Student: We have an antibody Fv and its target, a cytoplasmic thioredoxin from Saccharomycetales yeast.

Target: MAVTQIFSLPDFNEAITQKGVVVLDFYSPICAPCEVVSPLYEKLSQKYPDAKFYKINGYEEPGSSMQASINVVWWPTFVILVDGQEQWRAKIPNPPQQFPTQELDDNLSKIFS

Starting design: VH: EVQLQQSGPELVKPGASVKISCKASGYTFTWYSIHWVKQSHGKSLEWVGYTRPLSEKSGYNQKFKSKATLTLDNSSRTAYMELRSLTSEDSAVYYCVRDDVQKSGGPFAYWGQGTTLTVSS VL: DIKMTQSPSSMYASLGERVTITCKASQGSTIGFSWFQQKPGKSPKTLIYRASILEDGVPSRFSGSGSGQDYSLTISSLEYEDMGIYYCLQTGYNSATFGAGTKLELK

Predicted complex (target, then binder):
């Protein structure tokens, strides 16, 4: 139901290899667009209860190693995996667009249609 | 282009206060933090703290918490550092710096020109 | 509190020489580690971020390496324009610690 924060490499590896739809938000606590995105990402986790929503603080270890392992170099970055296979990712620009989670919502809608 | 324009040099007496300004242009002010850095004796660099325009929060290096007050004015796109109870040890060049945090730990990429503060009796 | 030990404090080097400057951070990570150059009368300029990534417009003779506590900046073949003071920096969530600087002078 709610967004789960990942704090360990084993939990990360379990999350990205599980069956079903997985959504990742790579963020930093010092990034202004991340502040705007956070509540919108939480709302999406409620809209799509059959997906598992995670967040990773990439500005500290082990989160910085997690984001490096899948070549994430920007905050915020969203990733969708289905059955352990990446289907989509996007960076959120600075300044963010008016509806910065719209593309994520659209992709999840297509997956669950 | 990104520019940070600081207020001019200050010559003040011990015990006084001073307020240094940093006016930003060439980007959307609310989306980037401004940091302050002290340079003593032309070499020693120390981080003073930051302001975050979007959240309107300030944070401080513990060493400077009783010395500095960091504020901002979003409408004028200006950050301020007030230094109080000045002594000769506060004589330095002070820089404002915009971060580039989107690059996942990107550098302090944009520096103001510096403001020289001289405290002498 | 991060302690930063930068070595050497100053050095003389000849044109074309390979130069290495080191920093040891008491607690560090590559994500927040960077190198700066400051020329006389100028503001500092970023050379390298995330320990090893060159900032745009920085010559390829500059390189950075390291992880954990130990970092180095290398100039593969020193040029006249490389004279100045070099600093390392480690940032955290609410922290930033500079090295004491290395003054690089022509021999």
């Amino acid at each position: 139901m709610a967004v789960t924060q990942i704090f360990s490499l084993p939990d990360f590896n379990e999350a990205i290899t599980q069956k079903g739809v997985v959504v990742l938000d790579f963020y930093s606590p010092i990034c202004a667009p991340c502040e705007v995105v956070s509540p919108l990402y939480e709302k999406l986790s409620q809209k799509y209860p059959d997906a598992k929503f995670y967040k990773i603080n990439g500005y500290e270890e082990p989160g910085s190693s997690m984001q490096a392992s899948i070549n994430v170099v920007w905050w915020p970055t969203f990733v969708i995996l289905v059955d352990g296979q990446e289907q989509w990712r996007a960076k959120i620009p600075n300044p963010p667009q008016q509806f910065p989670t719209q593309e994520l919502d659209d992709n999840l809608s297509k997956i669950f249609s | 282009e990104v520019q940070l324009q600081q207020s001019g040099p200050e010559l003040v007496k011990p015990g006084a206060s001073v307020k240094i300004s940093c006016k930003a242009s060439g980007y959307t002010f609310t989306w980037y933090s401004i940091h302050w850095v002290k340079q003593s004796h032309g070499k020693s660099l120390e981080w003073v703290g930051y302001t975050r325009p979007l959240s309107e929060k300030s944070g401080y290096n513990q060493k400077f918490k009783s010395k500095a007050t960091l504020t901002l004015d979003n409408s004028s796109r200006t950050a301020y550092m007030e230094l109080r109870s000045l002594t000769s040890e506060d004589s330095a060049v002070y820089y404002c710096v915009r971060d580039d945090v989107q690059k996942s730990g990107g550098p302090f990429a944009y520096w103001g020109q510096g403001t020289t503060l001289t405290v002498s009796s | 509190d991060i302690k930063m030990t930068q070595s050497p404090s100053s050095m003389y080097a000849s044109l074309g020489e390979r130069v290495t400057i080191t920093c040891k951070a008491s607690q560090g990570s590559t994500i927040g580690f960077s190198w700066f150059q400051q020329k006389p009368g100028k503001s500092p300029k970023t050379l390298i971020y995330r320990a090893s990534i060159l900032e745009d417009g920085v010559p390829s003779r500059f390189s950075g390496s390291g992880s954990g506590q130990d970092y180095s900046l290398t100039i593969s073949s020193l040029e006249y324009e490389d004279m100045g003071i070099y600093y390392c920096l480690q940032t955290g969530y609410n922290s930033a610690t500079f090295g004491a600087g290395t003054k690089l002078e022509l021999k």

How does the antibody sit?

Tutor: The structures are models, so every binding effect here is computed, not measured. Numbering runs sequentially along each chain. Heavy-chain Trp31 lies against target Ala32, Pro33, Val36 and Asn94 to Pro96. Heavy-chain CDR-H3 reaches target Ile30, Cys31 and Val73 to Trp75, while the light chain meets target Pro29, Tyr59 and Trp75.

Student: Heavy-chain Lys103 grazes target Val73 and Trp74. Is changing it to Ile a help, a hindrance, or neither?

Tutor: A large predicted hindrance. The mutant has no reliable pose. Such light contacts don't explain that, though CDR-H3 may dislike a branched, uncharged residue here.

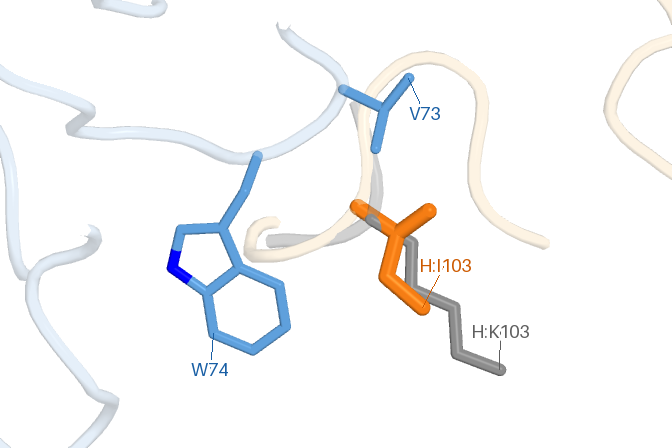
Heavy-chain Lys103 to Ile near target Val73 and Trp74, with the old side chain gray, the new orange and the target blue. Each close-up shows one of several predicted models, with close polar atoms joined by dashes; the text goes by what most predictions agree on, which may be fewer bonds.

Student: Heavy-chain Arg52, in CDR-H2, brushes target Ile30. With Leu there, would binding get stronger?

Tutor: Yes, it is predicted to, and this becomes the baseline. Leu52 packs against Ile30, probably suiting that hydrocarbon better than a charge does. Heavy-chain Tyr50 joins it, and heavy-chain Ser55 and Lys57 gain hydrogen bonds to the target, though others are lost.

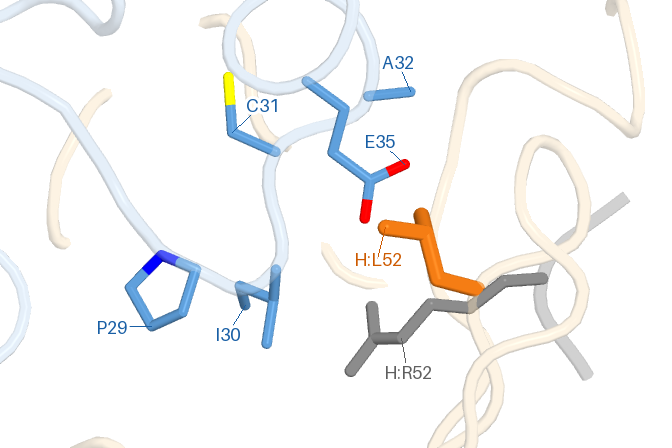
Heavy-chain Arg52 to Leu beside target Pro29 to Ala32 and Glu35.

Student: Heavy-chain His35 and Asp99 skim target Ile30, and Lys57 bonds to target Glu35 and Pro29's backbone. After His35 to Tyr, Lys57 to Ile and Asp99 to Asn, does binding go down?

Tutor: Yes, steeply in the prediction, with no dependable pose. Ile cannot keep Lys57's salt bridge, but any of the substitutions could be responsible.

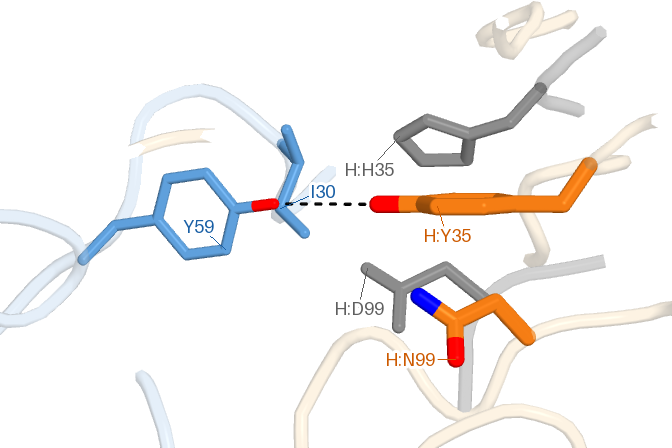
Heavy-chain His35 to Tyr and Asp99 to Asn near target Ile30 and Tyr59.

Student: Heavy-chain Leu54 rests on target Ala32, and light-chain Thr30 has no steady partner. Say we engineer Leu54 to Ser and Thr30 to Ile. Gain, loss, or no real change?

Tutor: A large predicted loss. Ser54 hydrogen-bonds to target Glu35, while light-chain Ile30 finds nothing. The new bond may be a poor trade for covering Ala32.

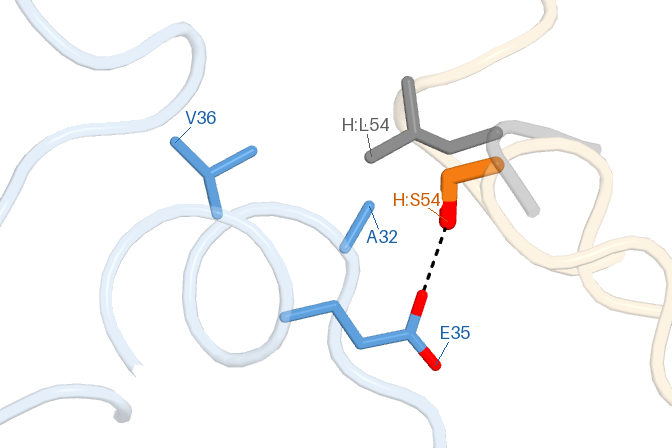
Heavy-chain Leu54 to Ser beside target Ala32, Glu35 and Val36.

Student: Heavy-chain Tyr32 leans on target Asn94, and light-chain Gly28 grazes target Glu61. Do Tyr32 to Gln and Gly28 to Glu weaken binding?

Tutor: Yes, in the model. Gln32 hardly reaches Asn94, and heavy-chain Lys57 loses its bonds. Glu28 also brings like charges close, which may contribute.

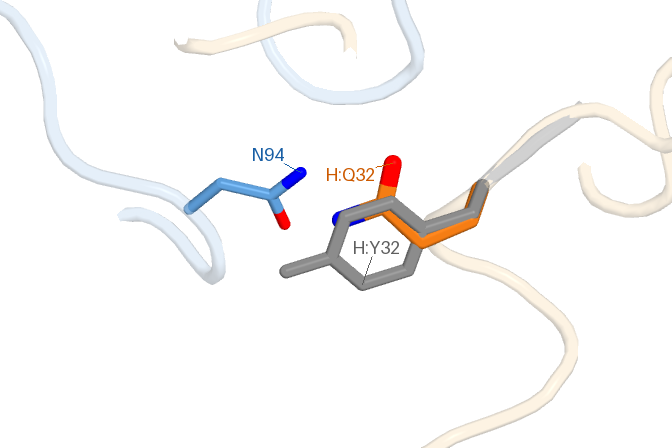
Heavy-chain Tyr32 to Gln beside target Asn94.

Student: Heavy-chain Trp31 covers its proline-rich patch, heavy-chain His35 skims target Ile30 and Tyr59, and light-chain Ile31 contacts target Ser64 and Gln67. Your verdict on Trp31 to Thr, His35 to Phe and Ile31 to Tyr?

Tutor: A major predicted hindrance, leaving no trustworthy pose. Thr is probably too small to replace the indole, although the other substitutions could matter too.

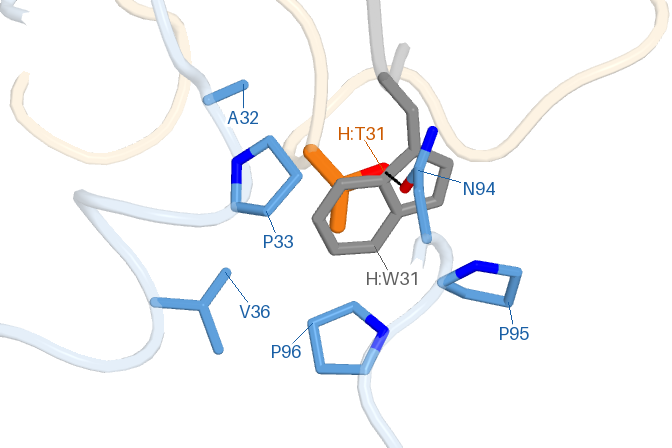
Heavy-chain Trp31 to Thr against target Ala32, Pro33, Val36 and Asn94 to Pro96.

Student: Heavy-chain Leu54 sits on target Ala32, and Lys57 holds target Pro29 and Glu35. Would Leu54 to Tyr with Lys57 to Arg strengthen binding?

Tutor: Yes, the models favor it, and both enter the baseline. Tyr54 spreads across target Ala32, Glu35 and Val36, while Arg57 keeps the backbone hydrogen bond and salt bridge. Wider coverage of the helix plausibly helps, but neither change is isolated.

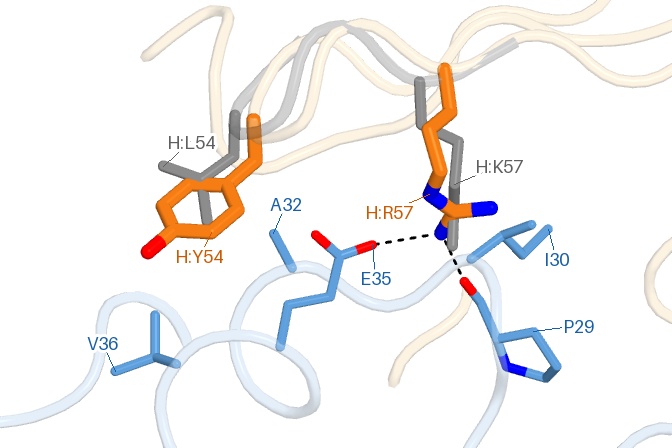
Heavy-chain Leu54 to Tyr and Lys57 to Arg near target Pro29, Ala32, Glu35 and Val36.

Student: Heavy-chain Leu52 meets target Ile30, heavy-chain Ser104 bonds to target Gln67, Val73 and Trp74, and light-chain Arg50 contacts Val73. After Leu52 to Phe, Ser104 to Thr and Arg50 to Tyr, does binding fall?

Tutor: Yes, the predicted fall is large. Tyr50 keeps Val73 and Phe52 touches more, but Thr104 retains only the Val73 hydrogen bond, and heavy-chain Gln102 loses its backbone pairing with target Trp75. Added bulk may displace CDR-H3.

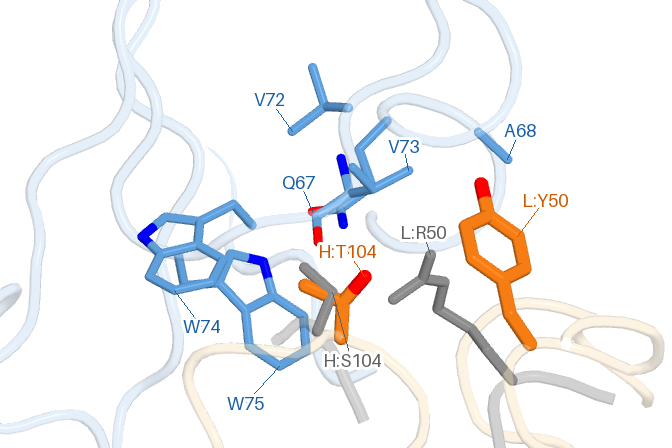
Heavy-chain Ser104 to Thr and light-chain Arg50 to Tyr near target Gln67 and Val72 to Trp75.

Student: Heavy-chain Thr30 brushes target Ala32, and Lys103 now lies on target Trp74. Thr30 to Val with Lys103 to Glu: gain, loss, or no change?

Tutor: A predicted loss. Val30 remains marginal, and Glu103 scarcely meets Trp74. Lysine's long, positive side chain may suit that ring, which also fits the Ile result.

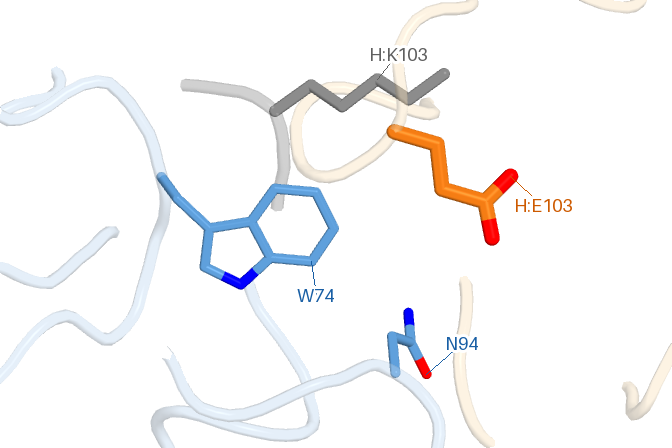
Heavy-chain Lys103 to Glu near target Trp74 and Asn94, with the old binder laid onto the new pose.

Student: Heavy-chain Leu52 contacts target Ile30. Light-chain Ser29 bonds to target Glu61, and light-chain Tyr93 covers target Pro29, Ile30 and Tyr59, pairing backbones with Tyr59. Do Leu52 to Ile, Ser29 to Phe and Tyr93 to Ile weaken binding?

Tutor: Yes, as modelled. Both isoleucines keep the packing, and Phe29 lies on target Glu60 and Glu61. The hydrogen bonds to Tyr59 and Glu61 disappear, which may be the cost.

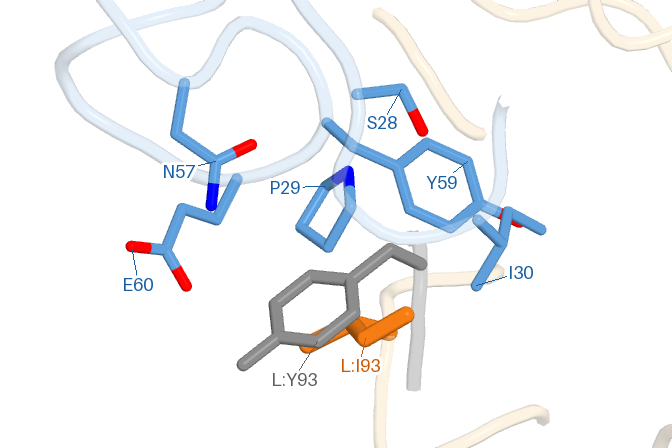
Light-chain Tyr93 to Ile near target Pro29, Ile30 and Tyr59.

Student: Heavy-chain Trp31 spans its patch, and Ser55 hydrogen-bonds to target Glu35. Do Trp31 to Leu and Ser55 to His help or hinder?

Tutor: They are predicted to hinder badly. Leu31 reaches only target Asn94, His55 turns to target Pro29 and Ile30, and heavy-chain Arg57 loses its salt bridge. As with Thr, a smaller residue seems unable to replace Trp31.

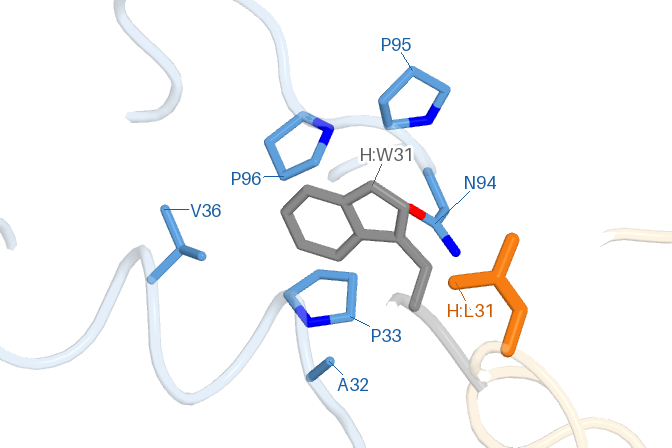
Heavy-chain Trp31 to Leu near target Ala32, Pro33, Val36 and Asn94 to Pro96.

Student: Heavy-chain Ser33 grazes target Ile30, Val101 contacts target Ile30, Cys31, Tyr59 and Trp75, and Ser104 bonds to target Gln67, Val73 and Trp74. Would Ser33 to Asn, Val101 to Pro and Ser104 to Val strengthen binding?

Tutor: Yes, by prediction, and all join the baseline. Asn33 hydrogen-bonds to Ile30's backbone, and Pro101 contacts just Cys31. Val104 packs against Gln67 and Val73 to Trp75, pairing backbones with Val73. Nonpolar packing and a stiffer loop may both contribute.

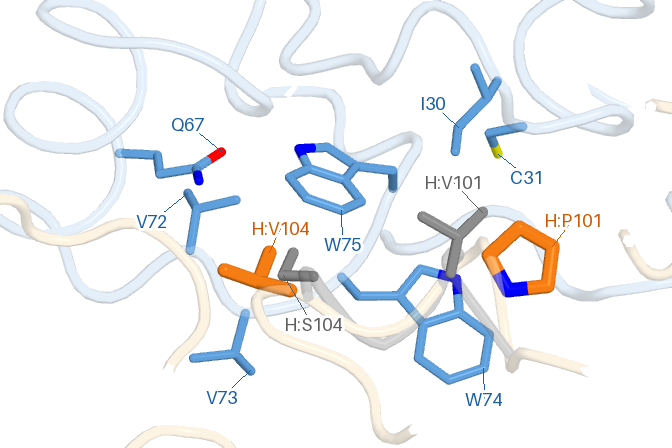
Heavy-chain Ser104 to Val and Val101 to Pro near target Cys31, Gln67 and Val73 to Trp75.

Student: Light-chain Ile53 and Thr91 have no steady target contact now. After Ile53 to Val and Thr91 to Met, does binding drop?

Tutor: No, predicted binding stays level, and the baseline stands. Val53 touches nothing and Met91 only skims target Tyr59, so both seem peripheral.

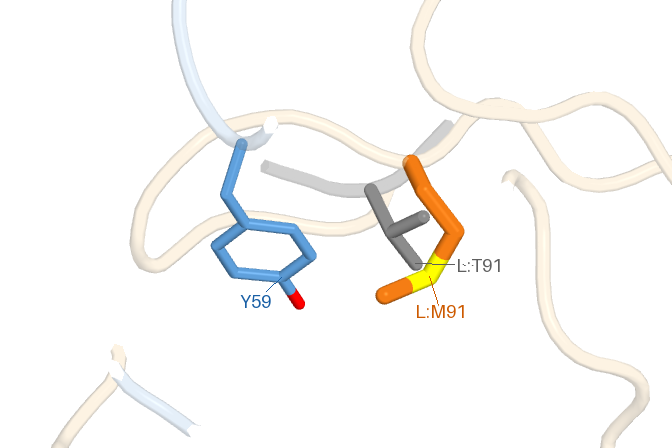
Light-chain Thr91 to Met beside target Tyr59.

Student: Heavy-chain Pro101 rests on target Cys31, light-chain Ile31 on target Ser64, and light-chain Arg50 on target Val73. Say we make Pro101 to Ala, Ile31 to Phe and Arg50 to Gly. Gain or loss?

Tutor: A large computed loss. Ala101 makes only faint contact, Phe31 shifts to target Ala68, and Gly50 leaves Val73. Thinner packing is a plausible cause.

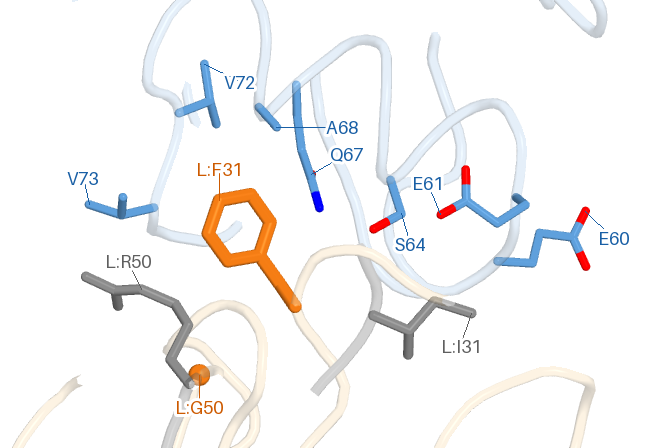
Light-chain Ile31 to Phe and Arg50 to Gly near target Ser64, Gln67, Ala68 and Val73.

Student: Heavy-chain Asn33 and Leu52 hold target Ile30, and Tyr54 covers target Ala32, Glu35 and Val36. Do Asn33 to His, Leu52 to Thr and Tyr54 to Glu weaken binding?

Tutor: Yes, greatly, in the prediction. His33 packs on Ile30 without the hydrogen bond, Thr52 loses contact, Glu54 only brushes Ala32, and heavy-chain Trp31 loosens. Target Glu35 may also repel Glu54.

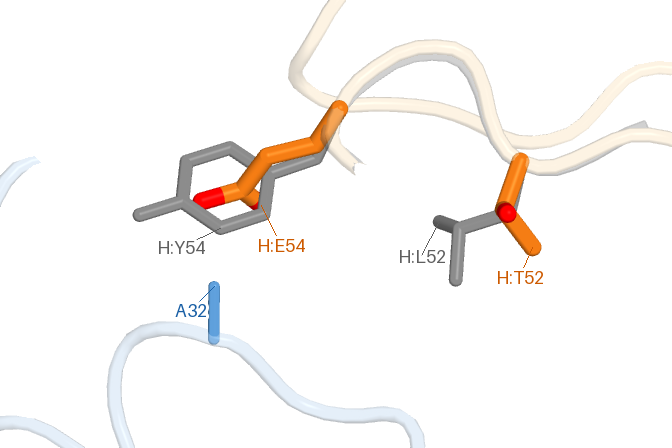
Heavy-chain Tyr54 to Glu and Leu52 to Thr near target Ala32, with the old binder laid onto the new pose.

Student: Heavy-chain Ser55 bonds to target Glu35, and Pro101 meets target Cys31. Your verdict on Ser55 to Phe with Pro101 to Gln?

Tutor: A predicted hindrance. Phe55 covers target Ile30 to Ala32 and Glu35, and Gln101 moves to Ile30, but heavy-chain Arg57 loses its bonds. Like His, a ring at 55 may crowd the salt bridge.

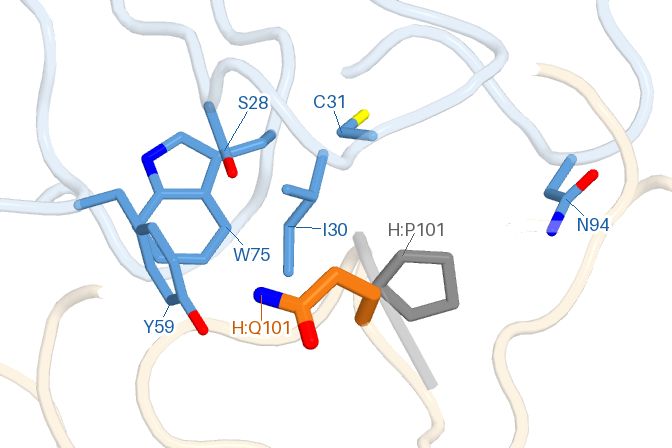
Heavy-chain Pro101 to Gln near target Ile30, Cys31, Tyr59 and Trp75.

Student: Light-chain Ser29 hydrogen-bonds to target Glu61. Would Ser29 to Phe alone strengthen binding?

Tutor: No, predicted binding stays about the same, so Ser remains. Packing on target Tyr59 to Glu61 and Ser64 seems to offset the lost bond. The earlier loss involving Phe29 may therefore reflect its companion substitutions.

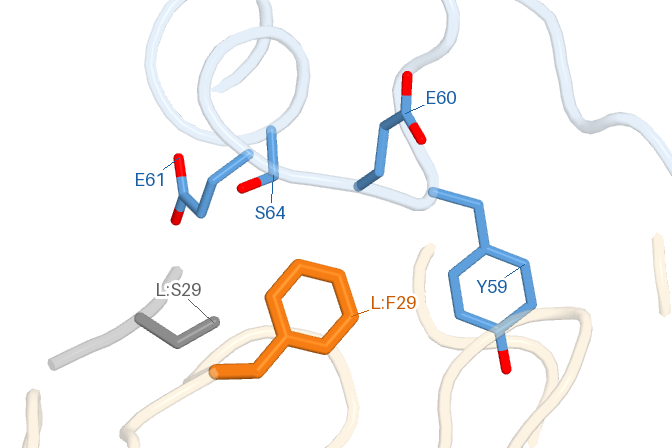
Light-chain Ser29 to Phe beside target Tyr59 to Glu61 and Ser64.

Student: Which design comes out best?

Tutor: The one with heavy-chain Asn33, Leu52, Tyr54, Arg57, Pro101 and Val104. It is predicted to bind far better than the start, with a confidently modelled interface.

Final design: VH: EVQLQQSGPELVKPGASVKISCKASGYTFTWYNIHWVKQSHGKSLEWVGYTLPYSERSGYNQKFKSKATLTLDNSSRTAYMELRSLTSEDSAVYYCVRDDPQKVGGPFAYWGQGTTLTVSS VL: DIKMTQSPSSMYASLGERVTITCKASQGSTIGFSWFQQKPGKSPKTLIYRASILEDGVPSRFSGSGSGQDYSLTISSLEYEDMGIYYCLQTGYNSATFGAGTKLELK

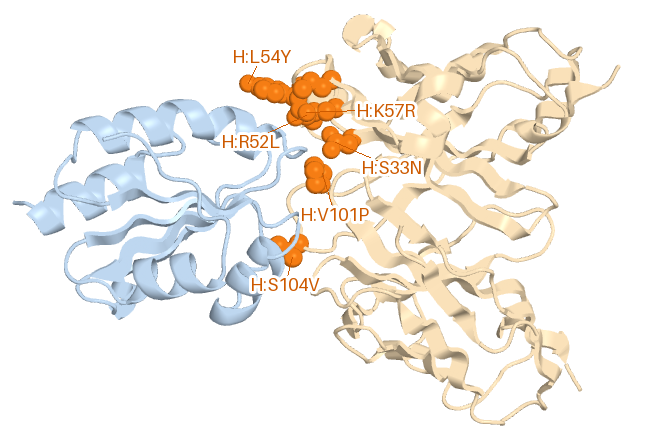
The final complex, target pale blue and binder pale orange, with side chains that differ from the start as orange spheres.

Student: So what does this target want?

Tutor: The predictions favor nonpolar cover edged with polar bonds. On the heavy chain, that means Trp31's broad ring on the target's proline-rich patch, Leu52 on target Ile30 with Asn33 bonding to its backbone, and aromatic Tyr54 along the helix. Small Ser55 and positive Arg57 engage target Glu35. In CDR-H3, Pro101 meets target Cys31, while Gln102, Lys103 and Val104 hold target Val73 to Trp75 through packing and backbone pairing. Light-chain Tyr93 pairs with target Tyr59, and light-chain positions 29, 53 and 91 look tolerant.

The models disfavor replacing heavy-chain Lys103. More tentatively, since these changes come in groups, avoid shrinking heavy-chain Trp31, putting small or acidic residues at heavy-chain 54, or placing rings at heavy-chain 55. Extra contacts seem to count for little when they displace existing bonds.